The starting design was a helical minibinder of 94 residues, modelled with its first, second and fourth helices lying against a helical stretch of the target, a DUF2730 family protein from Bacillaceae. All structures and all judgements of binding given here came from computation, and none from experiment.

Target sequence: MTNQNFTDPLKIWKEIYDTNEKFFGKMVNDSVQKEEFSSWMGTILDFNLYCKKMLNDQSKLFLDANNFPSKDDIASVASMVVNVEAKVDALEEQLDNQQSSEVDVLSLKKDVTKLKTDTKSIQTQIGEVKSTLSNIEELLKKITSEK

Starting design: SSEEIEKLLQELAEALERFKASKDKEELKRLRDRMTVIAVKLHALNAQLMLGLDAKLVERKKKEAEEAGDPFAYHREVMKIIKKRVEEVEAANN

This is the structural model for those sequences.
């Protein structure tokens, strides 16, 4: 019960809508007394002041606490992973060239293979983060002000 | 916008104080109609922020009501849009 009034804006909107529909019906029929109208407008004023405060506080707390990277930050990481992948491919090609005979080629090839596997895993995780960011942006659009 | 909401809240508070103080029947009708319009605008803006209303649809209904000269038509249509959106969000949460 208590959490619904503070953190459940859908329920609050439903209550306001239902009350406003009844009030509007009375207004069409000229049945609203001055005191009743004043009380309802005061309630609407208080509700909208509360909603403004709640949206500002909740939006700030959510973004600050999660320290989410921007889409530009994720694009930069994806670009760096592509560049690292290219450099790993170049190293693999050099190792296959026998001019590097002074190095433990088998150990280096094993390390390069592991790096390639790790890089693919990172690319998959970046894809998942992008999807999650899109979901978070959609949710924030429902809760906070649009830019 | 945040600035638009703040302006509307200030206008509503000022109109309400004058409404409470007035005994002039014509002023009371004018203030009642003004406050009703302000309240509908606030509901639409807050619903857009919290529920994700179709802003193009709300603006179209506003223009239709202005052309008809009926502020209560705007109120009715916006409240229908909000009710439908609340039902859609409830269905999605189930």
């Amino acid at each position: 019960m208590t959490n619904q009034n503070f953190t459940d804006p859908l329920k609050i909107w439903k209550e306001i809508y239902d009350t406003n529909e009844k009030f509007f019906g009375k207004m069409v029929n000229d049945s609203v007394q001055k005191e009743e109208f004043s009380s309802w407008m005061g309630t609407i004023l208080d509700f909208n002041l509360y909603c403004k405060k709640m949206l500002n506080d909740q939006s700030k707390l959510f973004l600050d606490a999660n320290n989410f990277p921007s889409k530009d930050d994720i694009a930069s990481v994806a670009s760096m992973v592509v560049n690292v992948e290219a450099k790993v491919d170049a190293l693999e090609e050099q190792l296959d060239n026998q001019q590097s005979s002074e190095v433990d080629v088998l150990s280096l090839k094993k390390d390069v293979t592991k790096l390639k596997t790790d890089t693919k895993s990172i690319q998959t995780q970046i894809g998942e983060v992008k999807s999650t960011l899109s979901n978070i942006e959609e949710l924030l659009k429902k809760i906070t002000s649009e830019k | 916008s945040s600035e638009e909401i703040e302006k509307l809240l200030q206008e509503l508070a000022e109109a309400l104080e004058r409404f409470k103080a007035s005994k002039d029947k014509e002023e009371l009708k004018r203030l009642r109609d003004r406050m009703t319009v302000i309240a509908v605008k606030l509901h639409a803006l807050n619903a857009q922020l919290m529920l994700g209303l179709d802003a193009k649809l709300v603006e179209r209904k506003k223009k239709e009501a202005e052309e008809a000269g009926d502020p209560f038509a705007y109120h009715r249509e916006v409240m229908k849009i909000i009710k439908k959106r609340v039902e859609e969000v409830e269905a999605a949460n189930n």

Binder helix 1 ran along the target from K34 to K52, where binder E6 formed a salt bridge. Helix 2 covered a largely nonpolar surface that included target W13, F37, M41, I44 and L55, and helix 4 rested against target L10, W13, Y17, F24 and M27. Each new design was made from the running best and compared with it.

The first design, A47L, ranked lower than the starting design. Binder A47, in helix 2, had only grazed target W13, and with leucine there the complex could not be modelled with confidence. The larger side chain may have lacked room beside the tryptophan ring, although there was no reliable pose to confirm this.

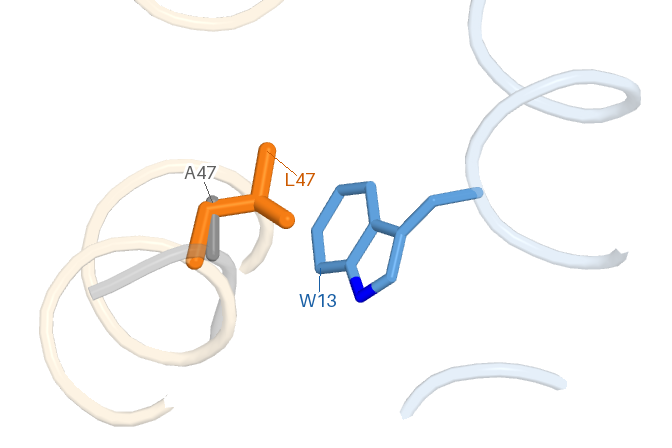
A47L is shown beside target W13, with the variant laid onto the earlier design's pose, the old side chain in gray, the new one in orange and the target residue in blue. Throughout, dashed lines are the polar contacts of just the one model drawn; some don't hold up in repeat predictions, and the text doesn't count them.

H43Q, also in helix 2, was superior by the score. The histidine had rested against target I44, whereas the glutamine formed a hydrogen bond with target N20. The pose shifted, bringing binder L49 against target I143 and binder M79 against target N20, while binder F19 left target S38 and binder A39 left target I44. A flexible amide may have been better able to reach a polar partner on this mostly nonpolar surface, though the shift could also have contributed. This design became the running best.

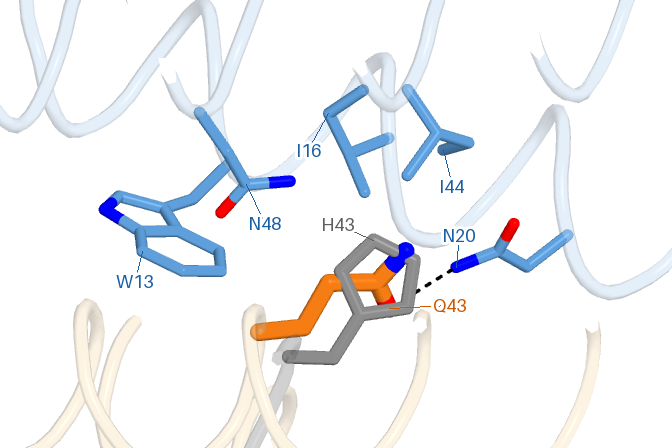
H43Q is shown with target W13, I16, N20, I44 and N48.

R32M ranked below the running best. In helix 2, the arginine had lain against target M27 and F37, and the methionine variant had no dependable pose. Arginine can pack with its hydrocarbon stem while leaving a charged tip in water, a combination that methionine lacks and that may have suited this site.

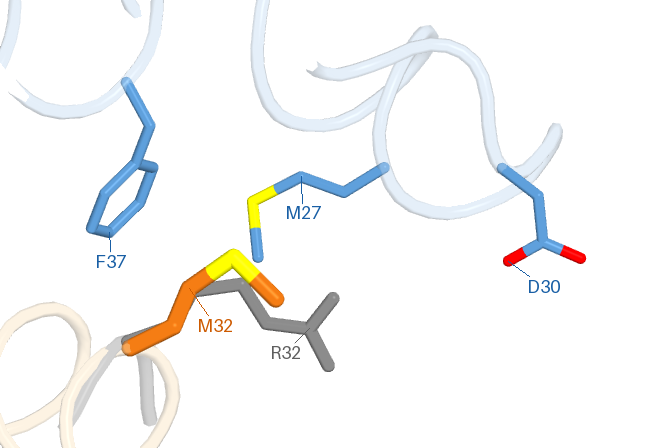
R32M is shown with target M27, D30 and F37.

In helix 4, K83Q was inferior by the score. The lysine had packed against target Y17, and after the substitution the binder's placement was uncertain. The long lysine chain plausibly covered the aromatic ring better than glutamine could, but an effect of the lost charge could not be excluded.

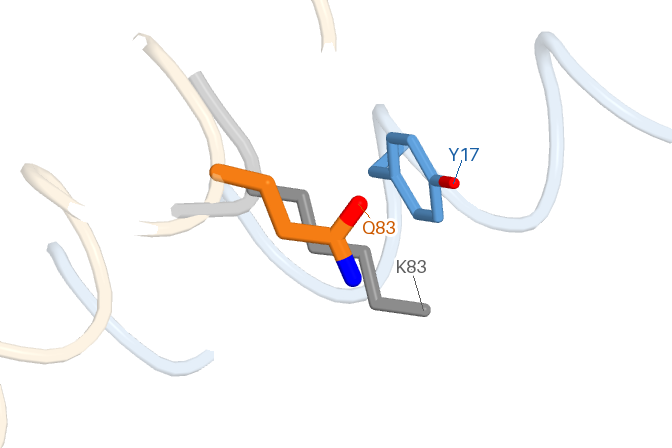
K83Q is shown beside target Y17, with the variant laid onto the earlier design's pose.

L28N ranked about level with the running best and was not kept. The helix 2 leucine had leaned on target K34, which the shorter, polar asparagine only brushed. Binder L49 also lost contact with target I143 and T144. Neither change in packing appeared to matter much.

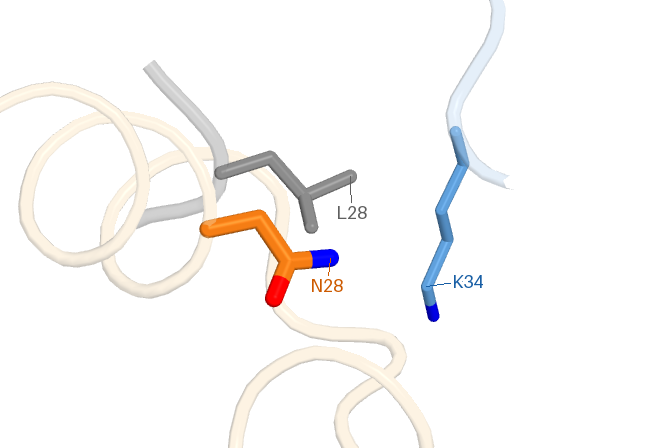
L28N is shown beside target K34.

D70N, in a binder loop, ranked far higher. Neither the aspartate nor the asparagine made a lasting contact with the target. Elsewhere, binder L12, F19 and A39 gained packing against target M41, S38 and I44, respectively, while binder L49 lost target I143 and T144 and binder M79 lost target N20. Removing a negative charge may have altered the loop or the seating of the helices, but the contacts did not explain so large a gain. The running best now carried H43Q/D70N.

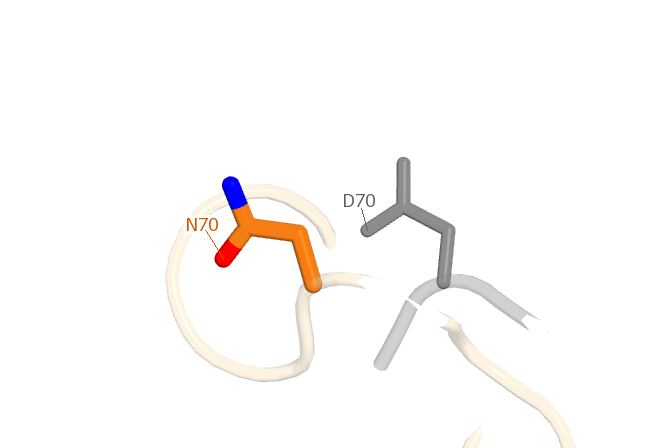
D70N is shown with the old binder laid onto the new pose and no target residue near enough to be drawn.

The helix 2 pair N46H/L49A was superior to the running best by the score. Like the asparagine before it, binder H46 touched target W13 and C51 and hydrogen-bonded to target N48, but it also packed against that residue. Binder A49 still reached target L55 despite its smaller size. Binder Q43 gained a hydrogen bond to target N48, whereas binder F19 lost its backbone hydrogen bond to target K34 and its contact with target S38, and binder M50 lost target P9. Closer engagement of target N48 was a plausible reason for the gain, but neither substitution was tested alone. Both were carried forward.

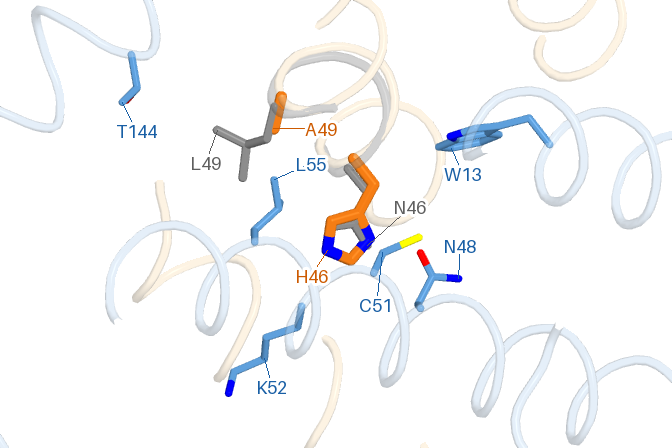
N46H/L49A is shown with target W13, N48, C51, K52, L55 and T144.

With M50Q, the design ranked far lower. The helix 2 methionine had nestled among target W13, C51, M54 and L55, and the glutamine kept only the tryptophan, to which it also hydrogen-bonded. Some contacts appeared elsewhere, including binder I5 with target K52, but binder L12, A39 and Q43 parted from target M41, I44 and F47, respectively. The new hydrogen bond apparently could not make up for leaving a hydrophobic patch uncovered.

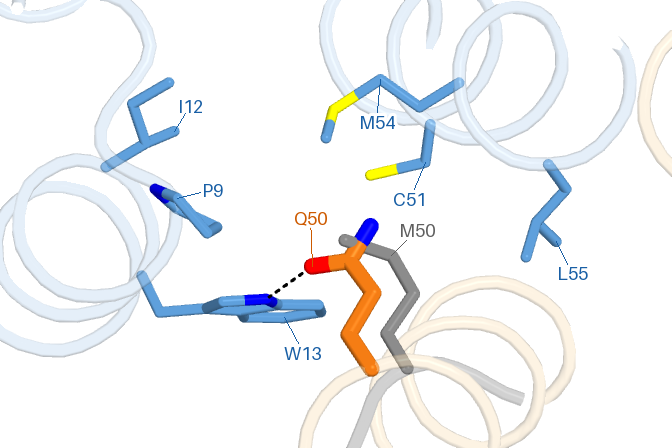
M50Q is shown with target P9, I12, W13, C51, M54 and L55.

H75F was far inferior by the score. In helix 4, the histidine had touched both F24 and W40 of the target, while the phenylalanine touched only F24. Binder Q43 lost its hydrogen bond to target N48, binder L12 lost target M41, and binder F72 lost target F37. Although its neighbours were aromatic, the site seemed to prefer the smaller, polar ring of histidine.

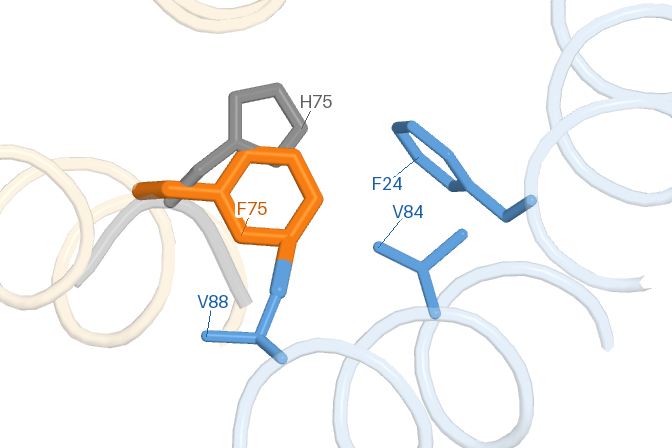
H75F is shown with target F24, V84 and V88, with the old binder laid onto the new pose.

L28M left the ranking essentially unchanged. Methionine lay against target K34 as leucine had, and binder F19 regained its backbone hydrogen bond to the same lysine. Together with the asparagine variant, this suggested that binder position 28 was tolerant. The running best kept its leucine.

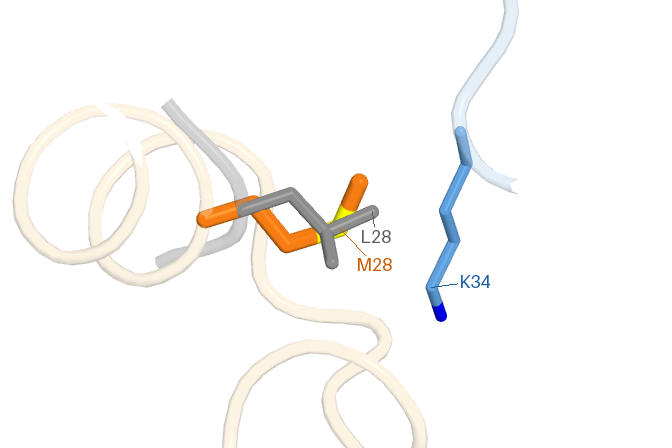
L28M is shown beside target K34.

A13K, in helix 1, was comparable to the running best by the score. The alanine had scarcely reached target L45, whereas the lysine stretched across target L45 and L49, and the backbone hydrogen bond between binder F19 and target K34 returned. There was evidently room for a long side chain, but the added contact brought no predicted benefit, and the substitution was not adopted.

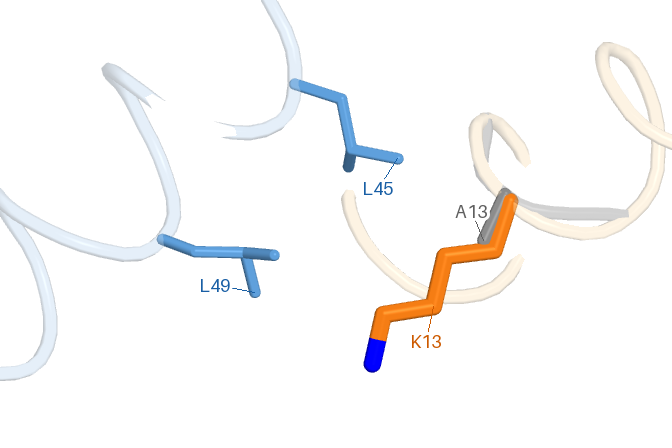
A13K is shown with target L45 and L49.

H75I ranked far below the running best. Where histidine had fitted against target F24 and W40, isoleucine gave no trustworthy model of the complex. A branched aliphatic side chain has neither the flat shape nor the polar nitrogens of histidine. As with phenylalanine, greater hydrophobicity seemed a poor replacement for that particular fit.

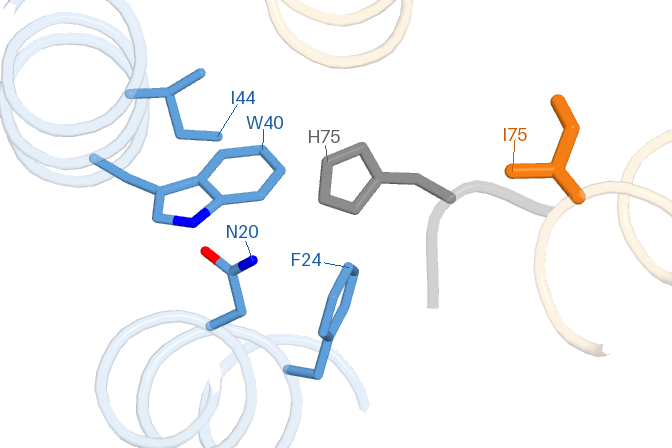
H75I is shown with target N20, F24, W40 and I44, with the variant laid onto the earlier design's pose.

The combination A13K/R32M was far inferior by the score. Binder K13 lay on target L45, and binder M32 kept the contact that arginine had made with target F37. However, binder A39 lost target M41 and I44, and binder Q43 exchanged target F47 for W13. Restored contacts of binder F19 with target K34 and binder M50 with target P9 did not compensate. The earlier single substitutions pointed to R32M as the likelier cause, although it had been tested alone only in an older running best.

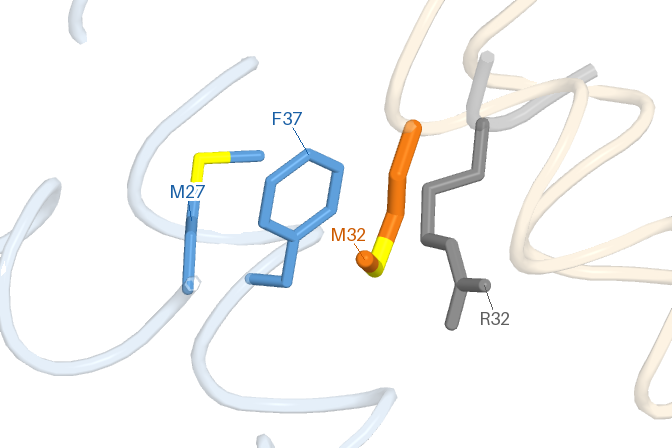
R32M, from the A13K/R32M design, is shown with target M27 and F37.

A13K/H75F ranked lower than the running best. Binder K13 again spanned target L45 and L49, while binder F75 touched target N20 and W40 in place of the histidine's partners, F24 and W40. As with H75F alone, binder L12 lost target M41 and binder Q43 lost its hydrogen bond to target N48. The drop was smaller than for H75F alone, so the lysine may have softened the penalty without removing it.

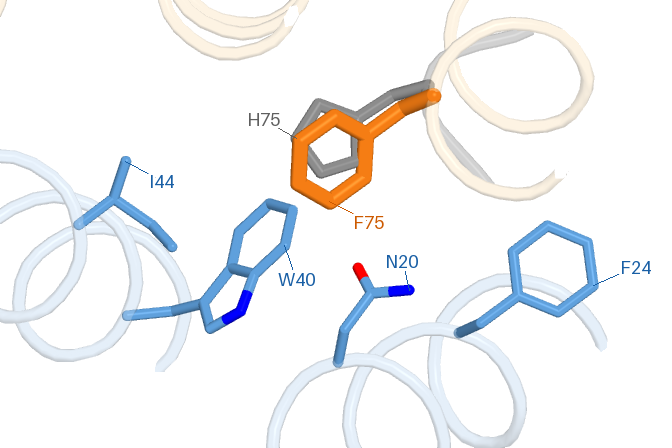
H75F, from the A13K/H75F design, is shown with target N20, F24, W40 and I44.

By the score, M50L was inferior. Leucine preserved the methionine's packing against target C51, M54 and L55 but missed target W13. Binder A47 also lost that tryptophan, and binder Q43 lost both its contact with target F47 and its hydrogen bond to target N48. The penalty was milder than with glutamine, suggesting that the site rewarded both hydrophobicity and the flexible reach of methionine.

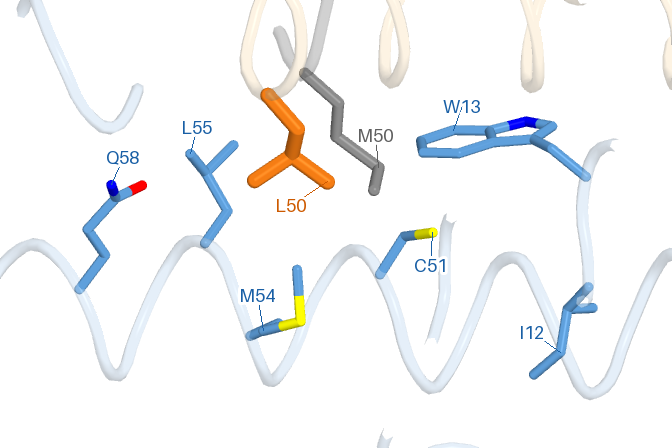
M50L is shown with target I12, W13, C51, M54, L55 and Q58.

The best design overall was H43Q/N46H/L49A/D70N, which ranked far higher than the starting design and had a confidently predicted interface.

Final design: SSEEIEKLLQELAEALERFKASKDKEELKRLRDRMTVIAVKLQALHAQAMLGLDAKLVERKKKEAEEAGNPFAYHREVMKIIKKRVEEVEAANN

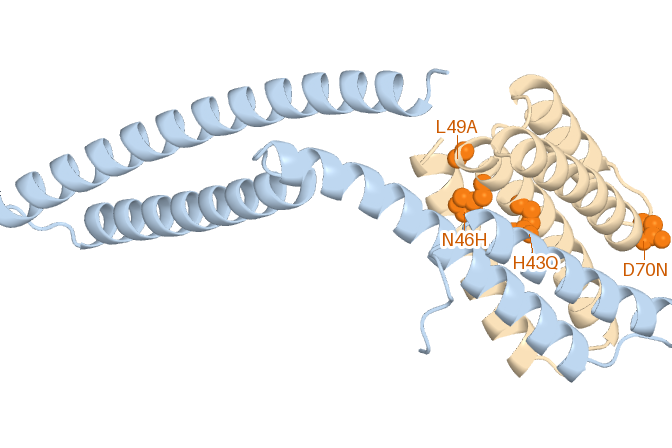
The whole final complex is shown with the target in pale blue, the binder in pale orange and the side chains that differ from the start as orange spheres.

Against this target, the predictions favored broad nonpolar packing around a small polar centre. Binder L9, L12, L16, M35 and A39 covered the target ridge from F37 to L49, while binder Q43 and H46 hydrogen-bonded to target N48. Methionine was preferred at binder position 50, where it reached target W13, C51, M54 and L55 together, and histidine at position 75, against target F24 and W40. The predictions also favored the long, basic binder residues R32 and K83 against target F37 and Y17, a small residue at binder position 47 beside target W13, and asparagine over aspartate at loop position 70, despite its lack of steady target contact. Binder positions 13 and 28 tolerated the single substitutions tried. The changes to avoid in the binder, as modelled, were glutamine or leucine at 50, phenylalanine or isoleucine at 75, leucine at 47, methionine at 32 and glutamine at 83.